The target is a SnoaL-like domain-containing protein from leotiomyceta.

Target sequence: MSRDALLVDVEKTWNEHLIDQPTQTAEQIKAGKALIELFLATFVYHDYNRTRELVSEDYIQHNPTLGTGRESIIEFAERETTDPNRPFKCNWKRILVDGQFVVAHIHVEAYDGTDGVRVVEILRYEKGVFTEHWDTAAPVPPKSEWKNQNGLF

Starting minibinder sequence: SKSDLTKDEKIELFREAAKRYRNGASLADVGDWLKQYLEPYEATLVMVLIMNGYSAEQARPLIKN

Backbone model:
């Protein structure tokens, strides 16, 4: 896979798909784009050399179902995102940056007839690398169960 | 039918799914197995709860009868 294509996808995602973005500094924009790049490199392009450039070796994982350390991300990606019938599909909705924290509000497709999963990702970004990760996820219920019409994002 | 399972039966599916995931099965494989018994949304809910680290006891109030 080409790194040029990866970077084009990062710019397209940042410029075309995010909603309700606050005014952000150049440094905040850089951090936000780095998170998109991490996800695309790791889960879509499987460019793990780039993954290793973006993630500290001692990366701290707080999801108790996942391993810790940089290599655990790659192990997860190989297990979960390499089936060509189920490519990782993440629809980015907003990215917020405050200090060292990058927060992404995303929708992940599930390939199962449902409307997929809503996810909040929180990562620590320091000196050009991601060092720490928290997340939470919730499935999208069938529309017949929704109590309002305001949409999910 | 899939919709006829009791809550206790759904919790046993949760325990087995969590065991398979813990033992290295992919989420796609666990999900495919769960969908033999559960509606797609229920299977996805079980998988998401497993991915958030829920025990079966924590999951029970979140799984519909």
């Amino acid at each position: 896979m080409s790194r040029d294509a990866l970077l084009v996808d990062v710019e397209k995602t940042w410029n075309e798909h995010l909603i309700d973005q606050p005014t952000q500094t150049a440094e905040q924009i850089k951090a936000g784009k780095a998170l998109i790049e991490l996800f695309l490199a790791t889960f879509v392009y499987h460019d793990y050399n780039r993954t290793r450039e973006l993630v500290s070796e001692d990366y701290i994982q707080h999801n108790p179902t996942l391993g810790t350390g940089r290599e655990s991300i790659i192990e997860f990606a190989e297990r979960e995102t390499t089936d060509p019938n189920r490519p990782f599909k993440c629809n980015w909705k907003r990215i917020l940056v405050d200090g060292q924290f990058v927060v992404a509000h995303i929708h992940v497709e599930a390939y199962d007839g449902t409307d997929g999963v809503r996810v909040v990702e929180i990562l620590r970004y320091e000196k050009g690398v991601f060092t720490e990760h928290w997340d939470t996820a919730a499935p999208v219920p069938p529309k017949s169960e929704w109590k309002n019409q305001n949409g999910l994002f | 039918s899939k919709s006829d399972l009791t809550k206790d039966e759904k919790i046993e599916l949760f325990r087995e799914a969590a065991k398979r995931y813990r033992n290295g099965a992919s989420l796609a494989d666990v999900g495919d197995w769960l969908k033999q018994y559960l509606e797609p949304y229920e299977a996805t809910l079980v998988m998401v709860l497993i991915m958030n680290g829920y025990s079966a006891e924590q999951a029970r109030p979140l799984i519909k009868n």

Every structure and binding effect we look at here is predicted by computation, not measured in a laboratory.

## Step 1: Positions 21, 25 and 32

With Y21->N, A25->L and D32->H introduced, the binder's predicted affinity falls sharply. Beforehand, its Y21 grazes target T65, L66, F76, R79 and E80, its A25 lies near the last two, and its D32 forms a salt bridge with target R86. The variant cannot be placed reliably on the target, and we cannot divide the blame among the changes. The starting design remains the incumbent.

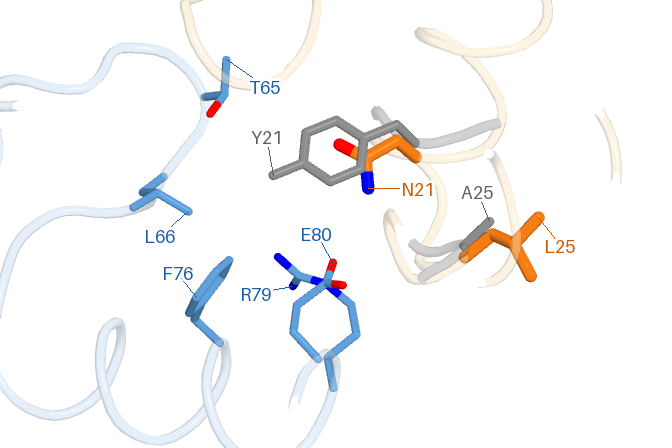
Y21->N and A25->L, with old side chains in gray, new ones in orange, and target T65, L66, F76, R79 and E80 in blue. Dashes in these pictures mark polar contacts in a single prediction; the text counts only contacts that most of the models share.

## Step 2: Positions 27, 35 and 48

L27->Y, K35->R and V48->Y leave us with a much weaker predicted binder. In the incumbent, L27 rests against target E80, K35 pairs with target D112, and V48 nestles against target V117, A137, A138 and P139. The bulky tyrosines may not fit, but there is no trustworthy model of the new complex to check.

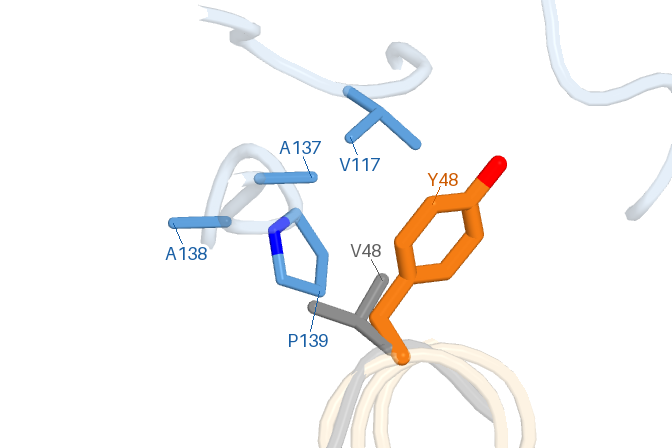
V48->Y beside target V117, A137, A138 and P139.

## Step 3: Position 48

V48->L versus the incumbent: far weaker, by prediction. Again no dependable bound arrangement emerges. Leucine is hydrophobic like valine and only a carbon larger, which suggests that the binder's third helix meets the target's strands with little room to spare.

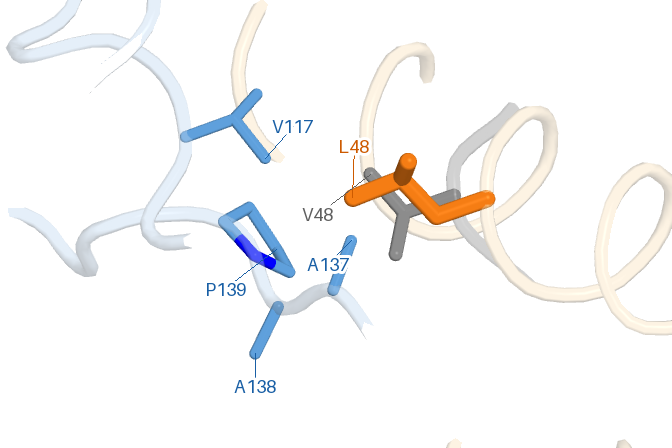
V48->L with target V117, A137, A138 and P139.

## Step 4: Position 28

With A28->G introduced, the modelled affinity rises. Alanine in the binder's second helix leans against target R86. Glycine instead hydrogen-bonds to it through the backbone, and binder D29 gains a salt bridge to the same arginine. Removing the methyl group probably lets R86 settle closer to these polar partners. This variant becomes the incumbent.

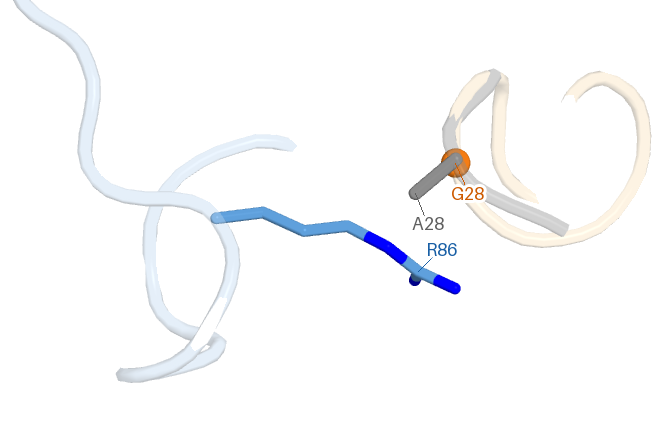
A28->G next to target R86.

## Step 5: Position 21

Y21->L leaves the binder much weaker in the prediction. Leucine, on the first helix, keeps none of tyrosine's light contacts. Elsewhere, binder G28 and M51 lose backbone hydrogen bonds to target R86 and N63, respectively, and binder V48 parts from target A138. The tyrosine may therefore help seat the whole binder.

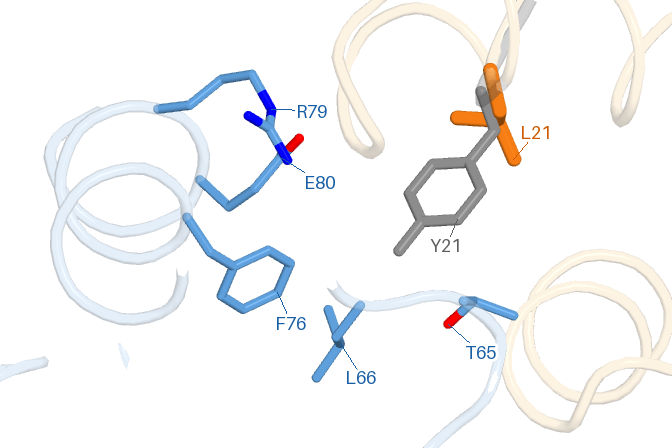
Y21->L with target T65, L66, F76, R79 and E80.

## Step 6: Position 32

D32->N versus the incumbent: much weaker computed binding. The salt bridge from the second helix to target R86 dwindles to a glancing contact. Asparagine has nearly the shape of aspartate but is neutral, so the negative charge appears to be what matters.

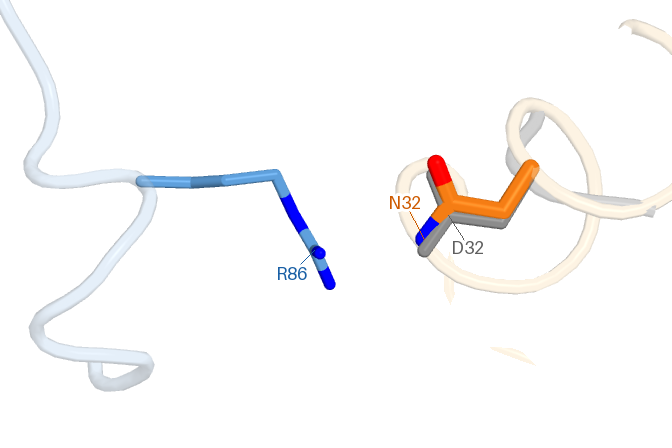
D32->N beside target R86.

## Step 7: Position 29

With D29->G introduced, the expected affinity drops steeply. Target R86 loses both its salt bridge to this position and its hydrogen bond to binder G28, and now lies near the binder's positively charged K35. Attraction seems to give way to repulsion, and a second consecutive glycine may also loosen the helix.

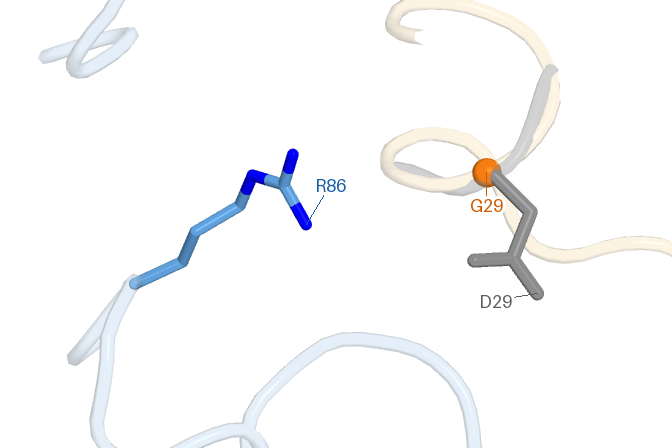
D29->G with target R86.

## Step 8: Positions 25, 41 and 47

A25->E, Y41->E and M47->V make for a weaker predicted binder. Its Y41, on the third helix, lies along target P139, V140, P141 and P142, whereas glutamate reaches only T114 and P142. Binder E25 skims target R79 and E80, and position 47 has no lasting contact either way. Aromatic rings pack well against prolines, so losing the ring is a plausible cause, though this step does not isolate it.

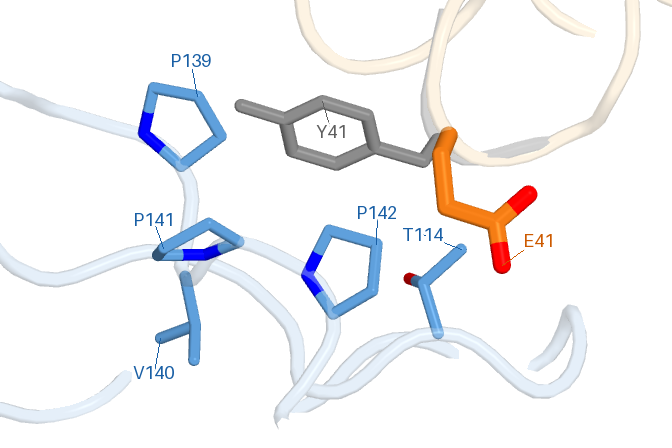
Y41->E with target T114, P139, V140, P141 and P142.

## Step 9: Position 50

I50->L versus the incumbent: weaker, as modelled. Both side chains merely brush target T65 from the third helix, and binder Y21 even gains a hydrogen bond and packing with that threonine. The contacts do not explain the decline.

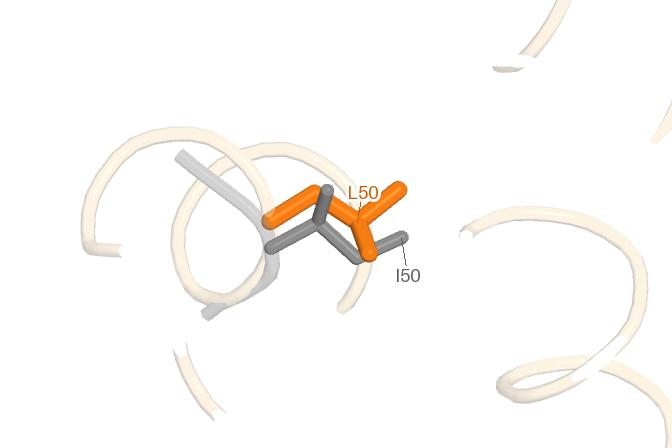
I50->L, with no target residue near enough to draw.

## Step 10: Position 26

With S26->Y introduced, predicted affinity falls a long way. Serine in this binder loop sits against target R79. Tyrosine instead lies against target E80 and D83, hydrogen-bonding to the latter. Meanwhile, binder G28 and D29 lose their bonds to target R86, a loss that apparently outweighs the new contacts.

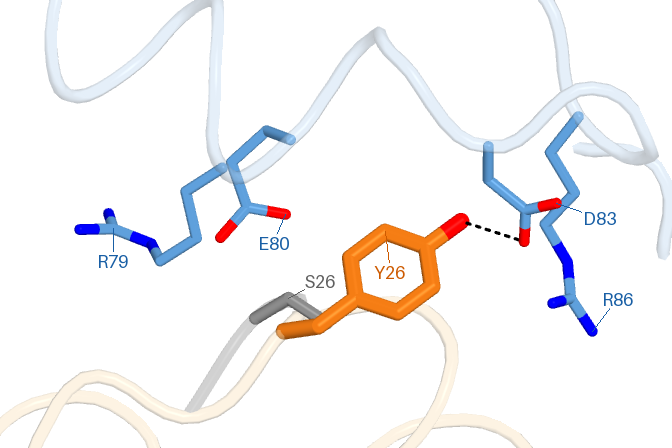
S26->Y among target R79, E80, D83 and R86.

## Step 11: Position 26 again

S26->T leaves the binder weaker in the computation. Snug contact with target R79 gives way to faint contact with R79, E80 and R86, and binder V48 slips off target A138. Both larger residues fare worse than serine, so this loop position seems to need a small side chain.

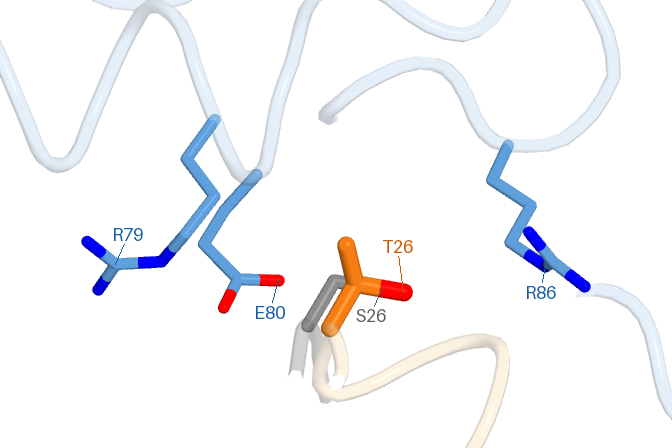
S26->T with target R79, E80 and R86.

## Step 12: Position 51

M51->Q versus the incumbent: lower predicted affinity. This third-helix residue keeps its backbone hydrogen bonds to target N63 and T65. Binder Y21 engages T65 more closely, while binder V48 loses target A138. Since the backbone bonds survive, the cost may come from putting a polar amide where a hydrophobic side chain fits better.

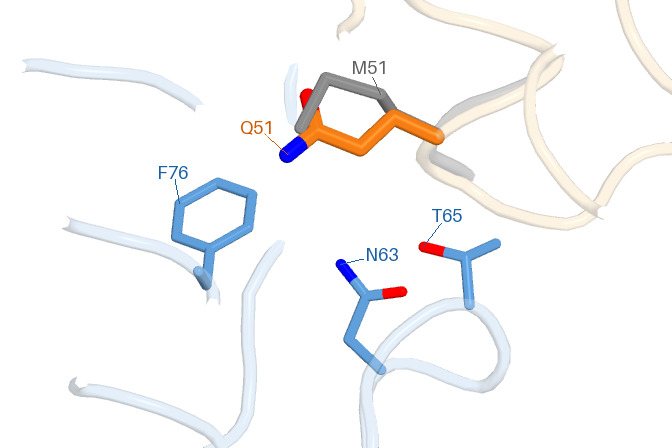
M51->Q near target N63, T65 and F76.

## Step 13: Position 41

With Y41->F introduced, computed affinity falls. Phenylalanine covers the same target stretch, P139 through P142, and lacks only the hydroxyl. That group seems to contribute something, but the contacts do not show what.

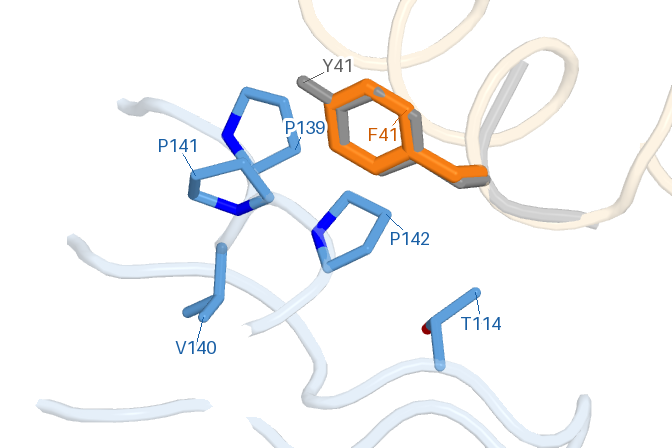
Y41->F alongside target T114, P139, V140, P141 and P142.

## Step 14: Position 29 again

D29->S leaves a binder expected to hold less tightly. As with glycine, the salt bridge to target R86 disappears, along with binder G28's hydrogen bond. The penalty is milder, perhaps because serine makes the helix less flexible than glycine does.

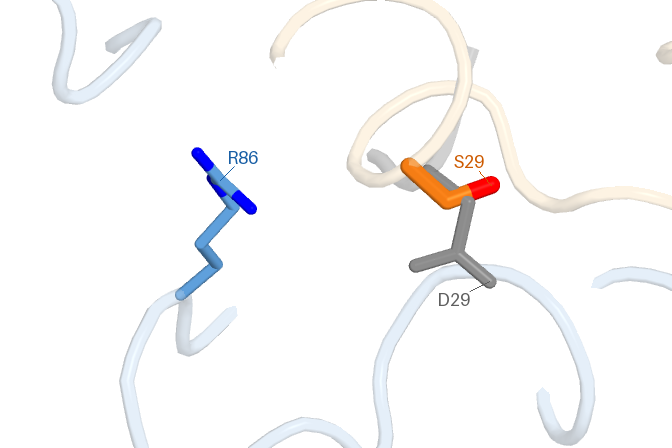
D29->S with target R86.

## Step 15: Position 50 again

I50->Y versus the incumbent: about equivalent in predicted binding. Tyrosine presses against target T65, which isoleucine only grazes, and binder P40 meets target D112. Binder M51, however, trades its backbone hydrogen bond to T65 for packing. Gains and losses may cancel, and the incumbent still carries only A28->G.

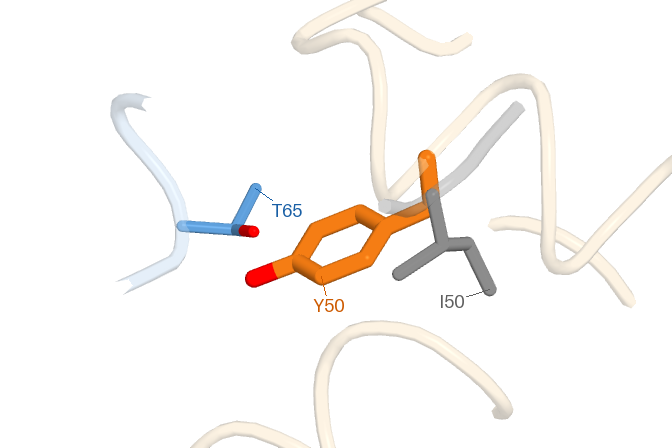
I50->Y beside target T65.

## Step 16: Position 52

With N52->M introduced, predicted affinity rises. Asparagine on the third helix hydrogen-bonds to the backbone of target A137, while methionine lies along D135, T136 and A137. Covering this strand with a flexible, nonpolar side chain is probably worth more than a hydrogen bond that competes with water. The change joins A28->G in the incumbent.

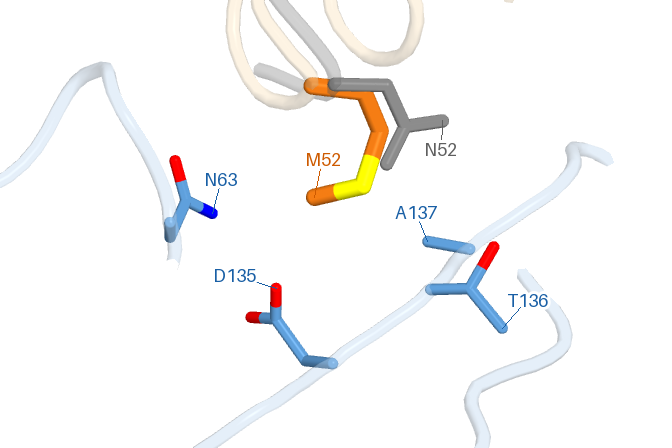
N52->M with target N63, D135, T136 and A137.

## Step 17: Position 47

M47->V leaves an about equally good binder, by prediction. Neither side chain makes sustained contact with the target, and the incumbent keeps methionine. This hints that the loss in step 8 comes from the other changes, although the background now differs at position 52.

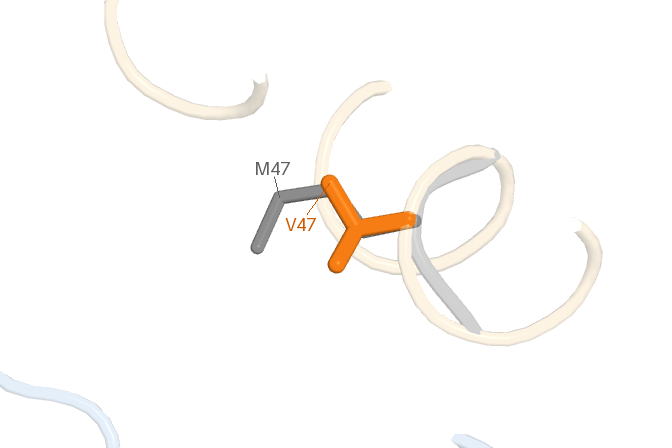
M47->V, with no target residue close enough to show.

## Step 18: Positions 29, 35 and 51

D29->S, K35->R and M51->F versus the incumbent: stronger predicted binding. Binder F51 retains the backbone hydrogen bonds to target N63 and T65 and adds packing against the hydrophobic L66 and F76. Binder Y21 also settles against T65 and hydrogen-bonds to it. Binder R35 preserves lysine's packing and salt bridge with target D112, but brings its positive charge near target R86, which loses its bonds to binder positions 28 and 29.

Because D29->S alone is unfavorable in step 14, it may simply be carried along here. The phenylalanine's packing is an appealing explanation for the gain, but no variant separates it from K35->R. All three changes are kept.

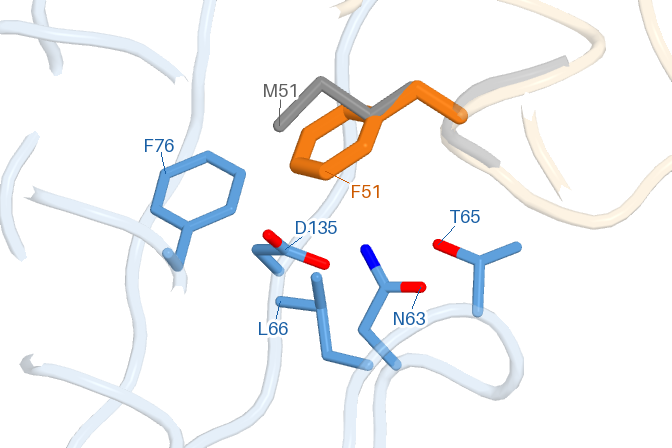
M51->F with target N63, T65, L66, F76 and D135.

## What this target wants

The best design overall combines A28->G, D29->S, K35->R, M51->F and N52->M. It is predicted to bind far better than the start, with a confidently modelled interface.

Final sequence: SKSDLTKDEKIELFREAAKRYRNGASLGSVGDWLRQYLEPYEATLVMVLIFMGYSAEQARPLIKN

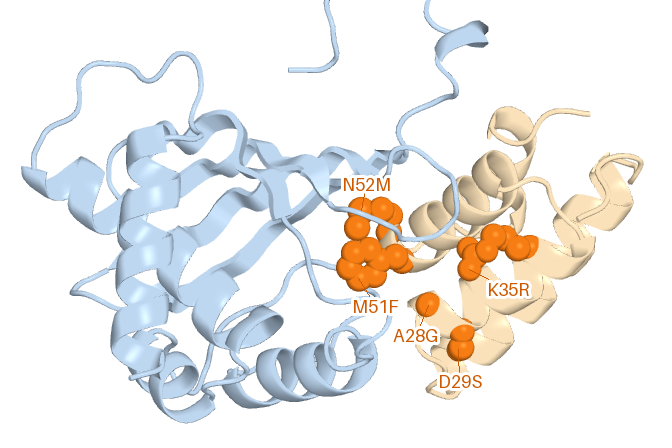
The whole final complex, with the target in pale blue, the binder in pale orange, and side chains that differ from the start as orange spheres.

The predictions favor a third helix that fits the target closely with mostly nonpolar side chains. That means tyrosine at binder position 41 along the target's proline-rich stretch, L45 against target P139, compact valine at 48 against the strands, and methionine at 52 along target D135 to A137. At 51, they favor a hydrophobic residue whose backbone bonds to target N63 and T65, with phenylalanine in the best combination.

On the second helix, they favor complementary charges: aspartate at 32 for target R86, with glycine at 28 apparently leaving it room. A positive residue at 35 pairs with target D112, which binder T44 also hydrogen-bonds. Aspartate at 29 beats both single replacements, although the best design does without it. Nearby, binder Y21, S26 and L27 meet target T65, R79 and E80, respectively.

The predictions argue against enlarging binder positions 26 or 48, neutralizing 32, replacing the tyrosines at 21 or 41, and placing leucine at 50 or glutamine at 51. Against this target, even a change as modest as adding a carbon or removing a hydroxyl can cost predicted affinity.